# Substitutions in a minibinder against V-type ATP synthase subunit F

The target is V-type ATP synthase subunit F from Clostridia.

Target sequence: MAGQIAVVGPKDAVLAFRALGVTVAPAREPEAVSQAIFRLAKEGYAVIFVTEEEAEGAKEMIARFAAEPLPAIIPIPGASGANGFGMRAVRANVEKAVGVDILLEKKGEE

Starting binder sequence: MSRKEKMIKAIKKLAIGIIWAIRNVKAKAKSPKFSKKERKILRTLAEDLEEILELLEEVIKAN

Co-folded model of the target and the binder:
């Protein structure tokens, strides 16, 4: 995971990822986010996560890599937790692994 | 928020990201715009990401 996975976003949203072995590149402003993405791509990271609000400001930089096999540039929930569709995907994966819908979550968690 | 709660929250966010990464990488691995060598690299990455996701899901399930 070290040297292959990185995350870009505001410090308060991403710093905890360092404890998981993910390279953290703090950035908030669109230009700084774009520069971080470009640098990490050139350093050879396979996966670059970007907090979803910050990814919106860097759409043009992200699009530059869409035609390349790597890096995979992936929006993730930020500090705001702006949508719940990603948590539904995690829940569905856990349910598939267990074989039943054991993890009953309230609909409002979205 | 306790240190454990902050760590579990980060693990959940990482798991969400890895699920999306797997989907993106698998879609690329099926695309004819990439070479056979490139698609193999992408399939290997998807497998590595799936292993990471399994570990994260076990931590989430236990907490």
């Amino acid at each position: 995971m070290a040297g292959q996975i990185a995350v870009v976003g505001p410090k308060d949203a991403v710093l905890a990822f360092r404890a998981l072995g993910v390279t953290v590149a703090p950035a908030r402003e669109p230009e700084a986010v774009s520069q971080a993405i470009f640098r990490l791509a050139k350093e050879g990271y396979a996966v670059i996560f970007v907090t979803e609000e910050e990814a919106e400001g860097a759409k043009e930089m992200i699009a530059r890599f869409a035609a390349e096999p790597l890096p995979a540039i992936i929006p993730i929930p930020g500090a705001s937790g702006a949508n719940g569709f990603g948590m539904r995907a995690v829940r569905a994966n856990v349910e598939k692994a267990v074989g039943v819908d054991i993890l009953l979550e309230k609909k409002g968690e979205e | 928020m306790s240190r454990k709660e902050k760590m579990i929250k980060a693990i959940k966010k990482l798991a969400i990201g890895i699920i999306w990464a797997i989907r993106n990488v698998k879609a690329k691995a099926k695309s004819p715009k990439f070479s056979k060598k490139e698609r193999k690299i992408l399939r290997t990455l998807a497998e590595d990401l799936e292993e990471i996701l399994e570990l994260l899901e076990e931590v989430i399930k236990a907490n």

Every structure and binding outcome described here is a computational prediction, not a measurement.

## Tryptophan in place of Ile11, isoleucine in place of Ala21

This mutant scores far below the starting design, which remains the current lead. Binder Ile11 originally rests against target Leu20, and binder Ala21 against target Ile74. With both enlarged, no reliable binding arrangement emerges, suggesting that at least one site lacks room for the added bulk.

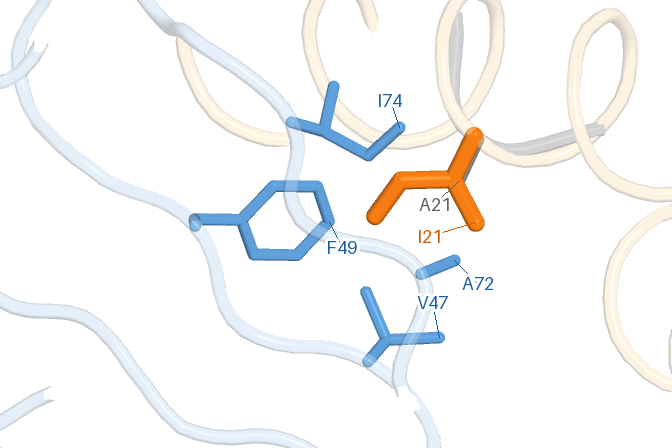
Isoleucine (orange) in place of Ala21 (gray), overlaid on the starting pose, with target Val47, Phe49, Ala72 and Ile74 in blue. The close-ups each come from a single predicted structure, whose polar contacts are dashed; only those that persist from model to model count as bonds in the text.

## Tryptophan in place of Phe34, phenylalanine in place of Glu57

The calculation strongly disfavors this pair. In the binder's loop, Trp34 keeps phenylalanine's contacts with target Ala67, Glu68 and Pro69. In its second helix, position 57 trades a faint contact with target Asn93 for packing against Ile102. The binder also shifts, but the contacts alone do not explain the loss.

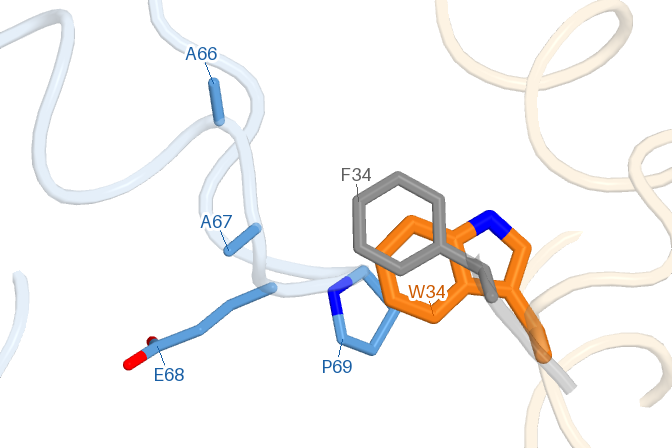
Tryptophan in place of Phe34, with target Ala67, Glu68 and Pro69.

## Alanine in place of Ile18, proline in place of Leu49

The mutant comes out far behind in the prediction and cannot be placed with confidence. In the current lead, binder Ile18 and Leu49 cover Phe49 and Val47, respectively, on a target strand. Alanine removes hydrophobic surface and proline tends to break helices, so either could be responsible.

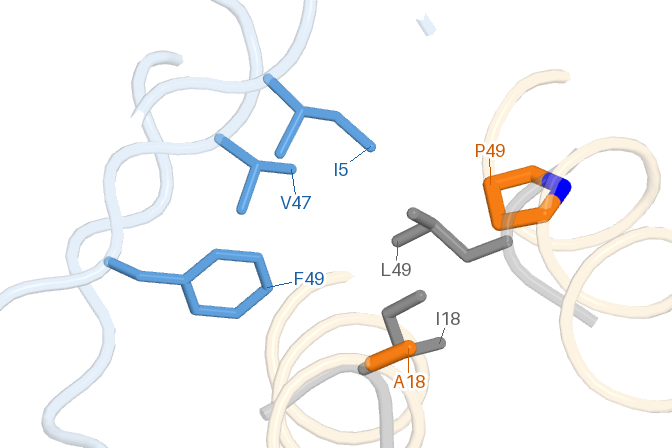
Proline in place of Leu49 and alanine in place of Ile18, overlaid on the earlier pose, with target Ile5, Val47 and Phe49.

## Tryptophan in place of Ala10, isoleucine in place of Lys28

Together these substitutions are predicted to destabilize the complex severely, leaving its geometry uncertain. Binder Ala10 only grazes target Ala16, Phe17 and Leu20, where tryptophan may not fit. Binder Lys28 lies against target Pro69 and hydrogen-bonds to the backbone of Glu68 and Pro69, bonds that an isoleucine side chain cannot make.

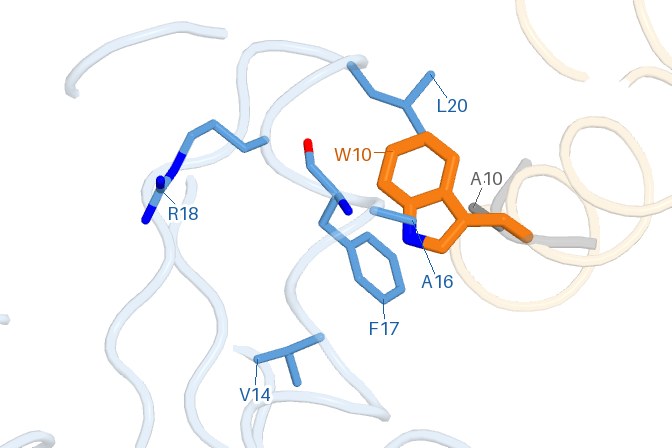
Tryptophan in place of Ala10, overlaid on the earlier pose, with target Ala16, Phe17 and Leu20.

## Tyrosine in place of Arg23, leucine in place of Phe34

This mutant is expected to be a much weaker binder. Binder Arg23 has no consistent partner, and tyrosine merely brushes target Ala97 and Asp101. Binder Leu34 retains target Pro69 but loses Ala67 and Glu68. As the binder moves, its Leu42 gains target Leu70 and its Lys28 loses the bond to Pro69. Thinner coverage of this target loop may contribute, although neither substitution is isolated.

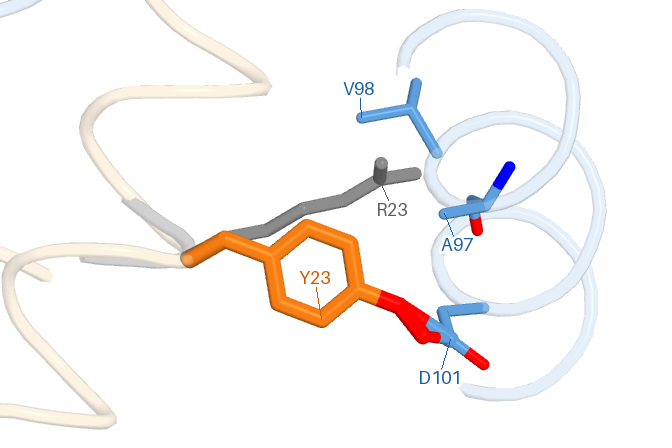
Tyrosine in place of Arg23, with the earlier binder overlaid on the new pose beside target Ala97, Val98 and Asp101.

## Glutamine in place of Leu53

The substitution is disfavored by the calculation. Binder Leu53 makes only marginal contact with target Asn93, and glutamine makes none that persists. So small a change explains little; leucine may also help the binder's two helices pack together.

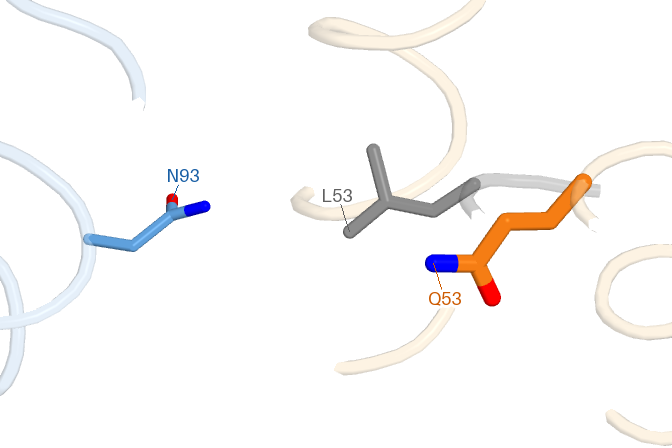
Glutamine in place of Leu53, with target Asn93.

## Valine in place of Leu49

Valine scores below the current lead. Binder Leu49 sits against target Val47, whereas its replacement has no stable contact with the target. Valine is still hydrophobic but one carbon shorter, so reach appears to matter here.

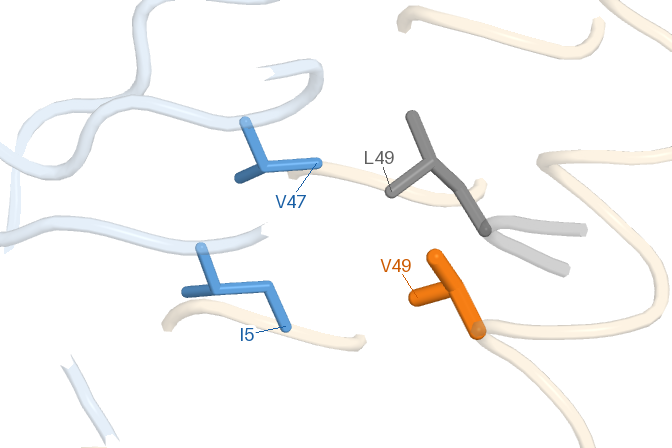
Valine in place of Leu49, with target Ile5 and Val47.

## Methionine in place of Ile19, glutamine in place of Glu57

The prediction puts this pair behind the current lead. Binder Ile19 meets target Ala89, Val90 and Asn93, and the more flexible methionine holds none of them steadily. Binder position 57 also loses its light touch on target Asn93, so the cost cannot be assigned to methionine alone.

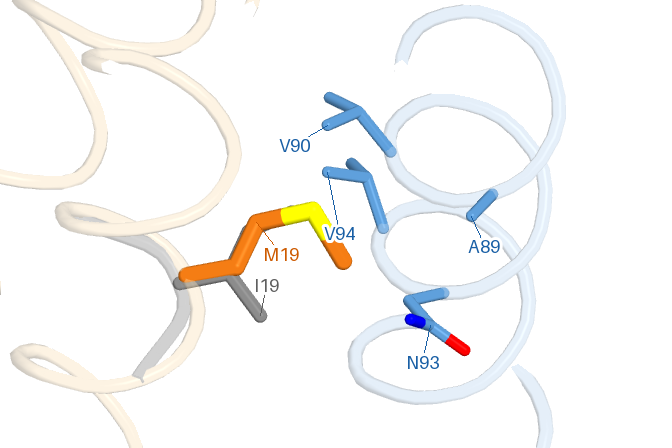
Methionine in place of Ile19, with target Ala89, Val90 and Asn93.

## Glutamine in place of Glu57

On its own, this substitution is also expected to weaken binding. The binder shifts, and its slight contact with target Asn93 disappears. Glutamine is about the size of glutamate, which suggests a role for the negative charge. This substitution could account for some or all of the preceding mutant's deficit.

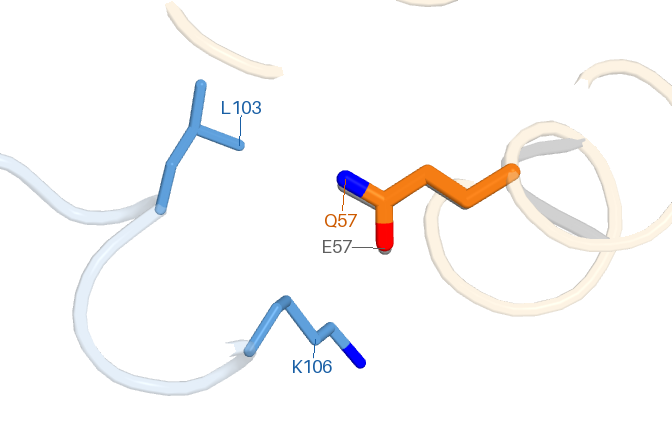
Glutamine in place of Glu57, with the earlier binder overlaid on the new pose beside target Leu103 and Lys106.

## Glycine in place of Ile16

Glycine is predicted to destabilize the complex. Binder Ile16 lies against target Gly86, while Gly16, in a shifted arrangement, only skims target Met87 and Val90. Removing the side chain probably costs packing, and glycine's flexibility may loosen the binder's first helix.

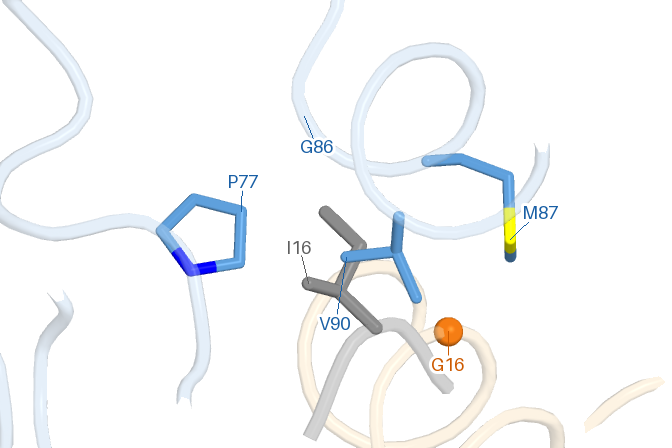
Glycine in place of Ile16, with target Pro77, Gly86, Met87 and Val90.

## Serine in place of Leu49

This mutant scores far below the current lead. Like valine, serine loses the contact with target Val47, but the penalty is larger. Being both short and polar, it presumably suits this hydrophobic patch even less.

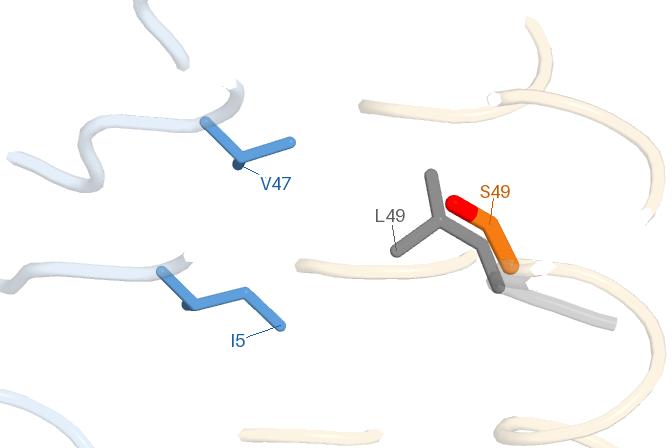
Serine in place of Leu49, with target Ile5 and Val47.

## Phenylalanine in place of Leu14, glutamine in place of Glu57

The combination is heavily disfavored by the calculation. Binder Leu14 nestles among target Phe17, Leu20, Val22 and Phe49. Phenylalanine keeps these partners and adds target Ile5, but the binder moves, and its Gln57 again lacks a lasting contact. The loss exceeds that from Gln57 alone, suggesting that the ring fits this pocket poorly despite reaching further.

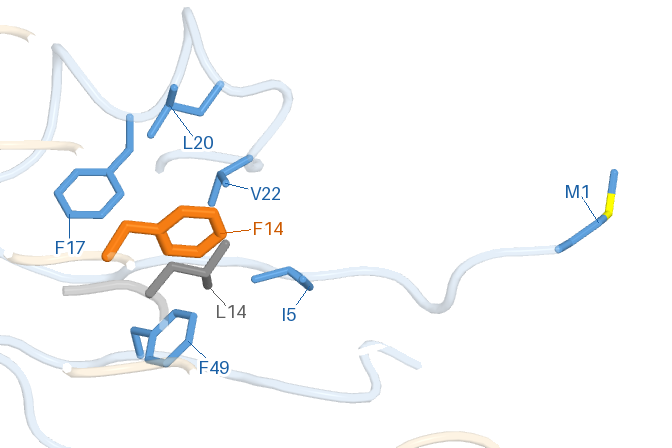
Phenylalanine in place of Leu14, with target Ile5, Phe17, Leu20, Val22 and Phe49.

## Methionine in place of Lys28, tyrosine in place of Leu49

Much weaker binding is expected of this mutant, for which no dependable placement is found. Methionine approximates the length of binder Lys28 but lacks an amino group to bond with the backbone of target Glu68 and Pro69. Tyrosine may be too bulky for leucine's place against target Val47. The two effects cannot be separated.

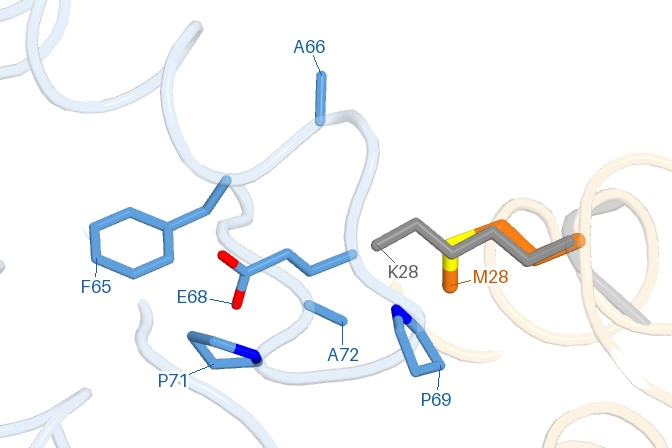
Methionine in place of Lys28, overlaid on the earlier pose, with target Glu68, Pro69 and Pro71.

## Glutamine in place of Ala21, tyrosine in place of Lys28

These substitutions come out far behind in the prediction, with no well-defined complex. Glutamine brings a longer, polar group to where alanine meets target Ile74. Tyrosine's rigid ring is unlikely to reproduce lysine's bonds to the target backbone at Glu68 and Pro69. Either mismatch might suffice.

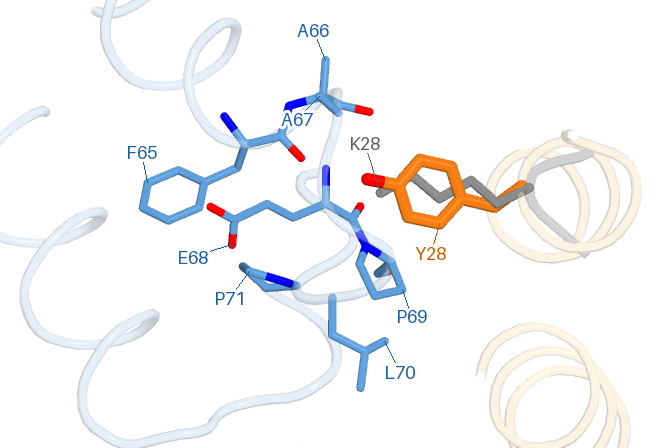
Tyrosine in place of Lys28, overlaid on the earlier pose, with target Ala67, Glu68, Pro69 and Leu70.

## Isoleucine in place of Leu42, alanine in place of Ile52

The pair is predicted to destabilize the complex greatly. Binder position 42 still touches target Pro69, while position 52 loses glancing contacts with target Met1 and Ile5. The binder resettles, bringing its Trp20 onto target Met87 and its Ile41 onto target Leu70. These changes do not account for so large a loss, which might instead reflect poorer packing within the binder.

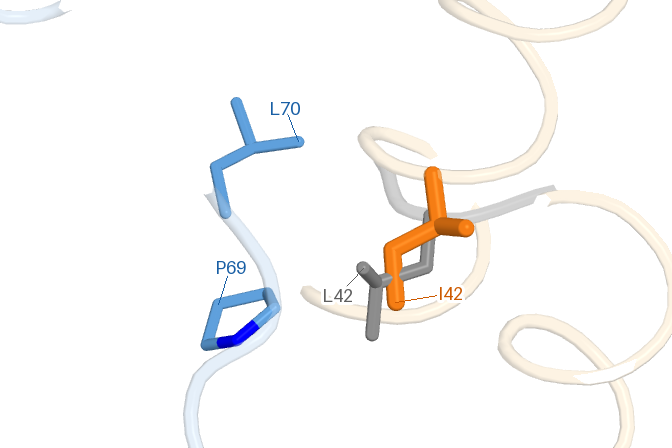
Isoleucine in place of Leu42, with target Pro69 and Leu70.

## Methionine in place of Val25, glutamate in place of Lys28

The mutant scores far below the current lead, and its position on the target is unresolved. Binder Val25 lightly touches target Ala72, where methionine may be crowded. Charged glutamate cannot donate lysine's hydrogen bonds to the backbone of target Glu68 and Pro69, and may be repelled by the carbonyl oxygens there.

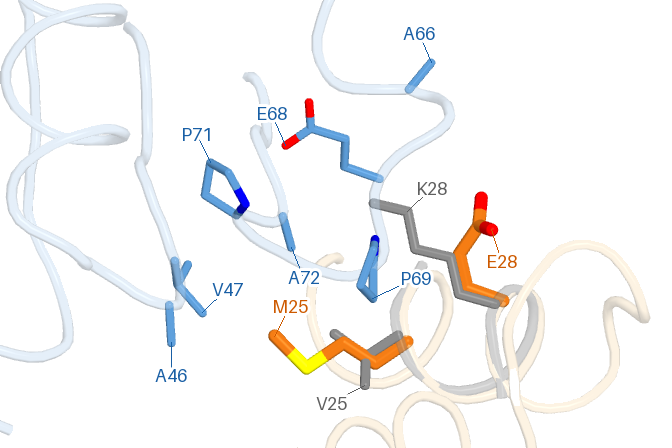
Glutamate in place of Lys28 and methionine in place of Val25, overlaid on the earlier pose, with target Glu68, Pro69 and Ala72.

## Aspartate in place of Glu38

Aspartate is favored by the calculation, and this mutant becomes the current lead. Both side chains rest against target Pro69, although the binder's placement changes. Aspartate keeps the charge with one less methylene group and may let the second helix settle more comfortably by the target loop, but the contacts do not establish a cause.

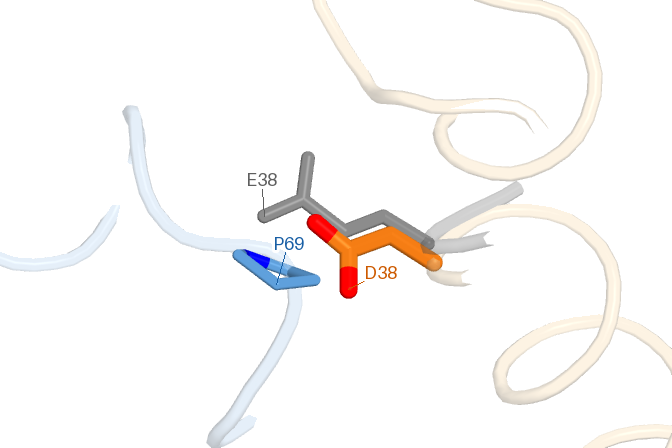
Aspartate in place of Glu38, with target Pro69.

## Lysine in place of Arg23

This mutant scores about level with the current lead and is not carried forward. In the Asp38 design, binder Arg23 just reaches target Ala89, while lysine finds no regular partner and the binder shifts. Both residues are positively charged, and that peripheral contact seems to contribute little.

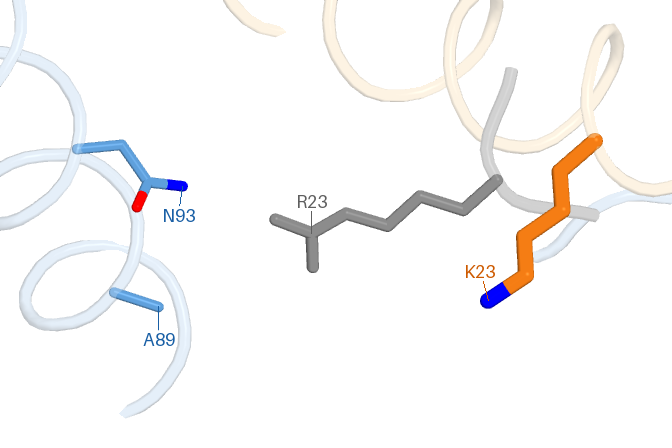
Lysine in place of Arg23, with target Ala89 and Asn93.

## Asparagine in place of both Trp20 and Leu42

The double mutant comes out ahead in the prediction, and both substitutions are kept alongside Asp38. Binder Trp20, which meets target Phe85 in the starting design, lies against Ala89 in the Asp38 design; the smaller Asn20 only brushes target Ile74 and Val90. Binder Asn42 replaces leucine's packing against target Pro69 with a hydrogen bond to that residue's backbone.

As the binder repositions, its Lys13 gains contact with target Pro77 and its Ile41 with target Leu70, while its Lys28 gives up the bond to Pro69. The new amide may take over that bonding role, and removing the tryptophan may permit closer seating, but neither substitution can be credited alone.

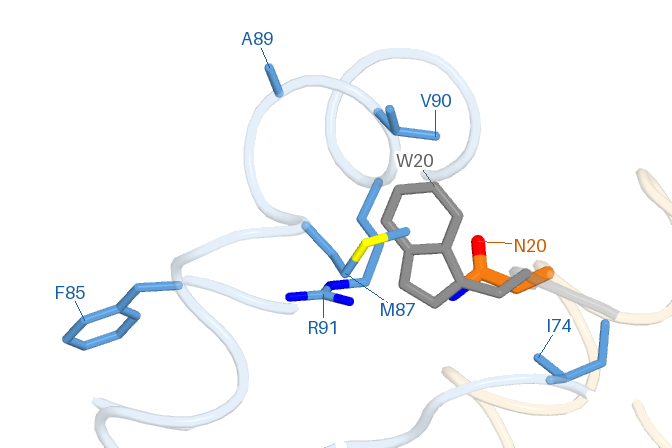
Asparagine in place of Trp20, with target Ile74, Phe85, Ala89 and Val90.

## The design with Asn20, Asp38 and Asn42

The best design overall carries these three substitutions and scores far above the start, with a confidently predicted interface.

Final binder sequence: MSRKEKMIKAIKKLAIGIINAIRNVKAKAKSPKFSKKDRKINRTLAEDLEEILELLEEVIKAN

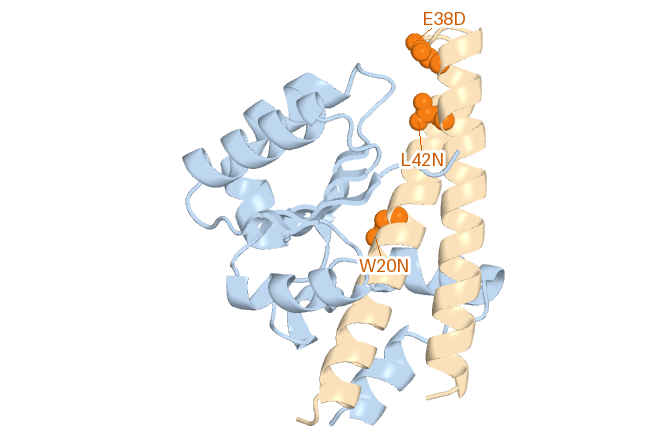
The final complex, with the target in pale blue, the binder in pale orange and the substituted Asn20, Asp38 and Asn42 side chains as orange spheres.

The predictions favor closely fitted hydrophobic side chains over the target's helix and strand surface. In the binder's first helix, Met7 and Ile11 cover target Leu20, Leu14 fills the pocket of target Phe17, Leu20, Val22 and Phe49, and Ile18 also meets Phe49. Binder Ala21 and Asn24 lie against target Ile74. In the second helix, Leu45 and Leu49 cover target Val47, with position 49 apparently needing both leucine's reach and its nonpolar character. Binder Leu53 and Glu57 end up against target Val98, and each is preferred to glutamine in the starting design.

Along the target's loops, the predictions favor packing combined with hydrogen bonds to the backbone. Binder Lys13 bonds to target Gly78 and, with Ile16, contacts target Pro77. Binder Lys28 and Asn42, both able to donate hydrogen bonds, engage target Glu68 and Pro69, respectively. The binder's aromatic Phe34, short Asp38 and aliphatic Ile41 cover the target stretch from Ala67 to Leu70.

The calculations argue against short or polar residues at binder position 49 and glycine at 16. Mutants that replace Lys28 or Phe34, or enlarge positions 10, 11, 14 or 21, are all strongly disfavored, though that evidence comes from paired substitutions. Overall, the predictions favor preserving the snug hydrophobic face and offering hydrogen-bond donors to the target's loop backbone, while avoiding extra bulk.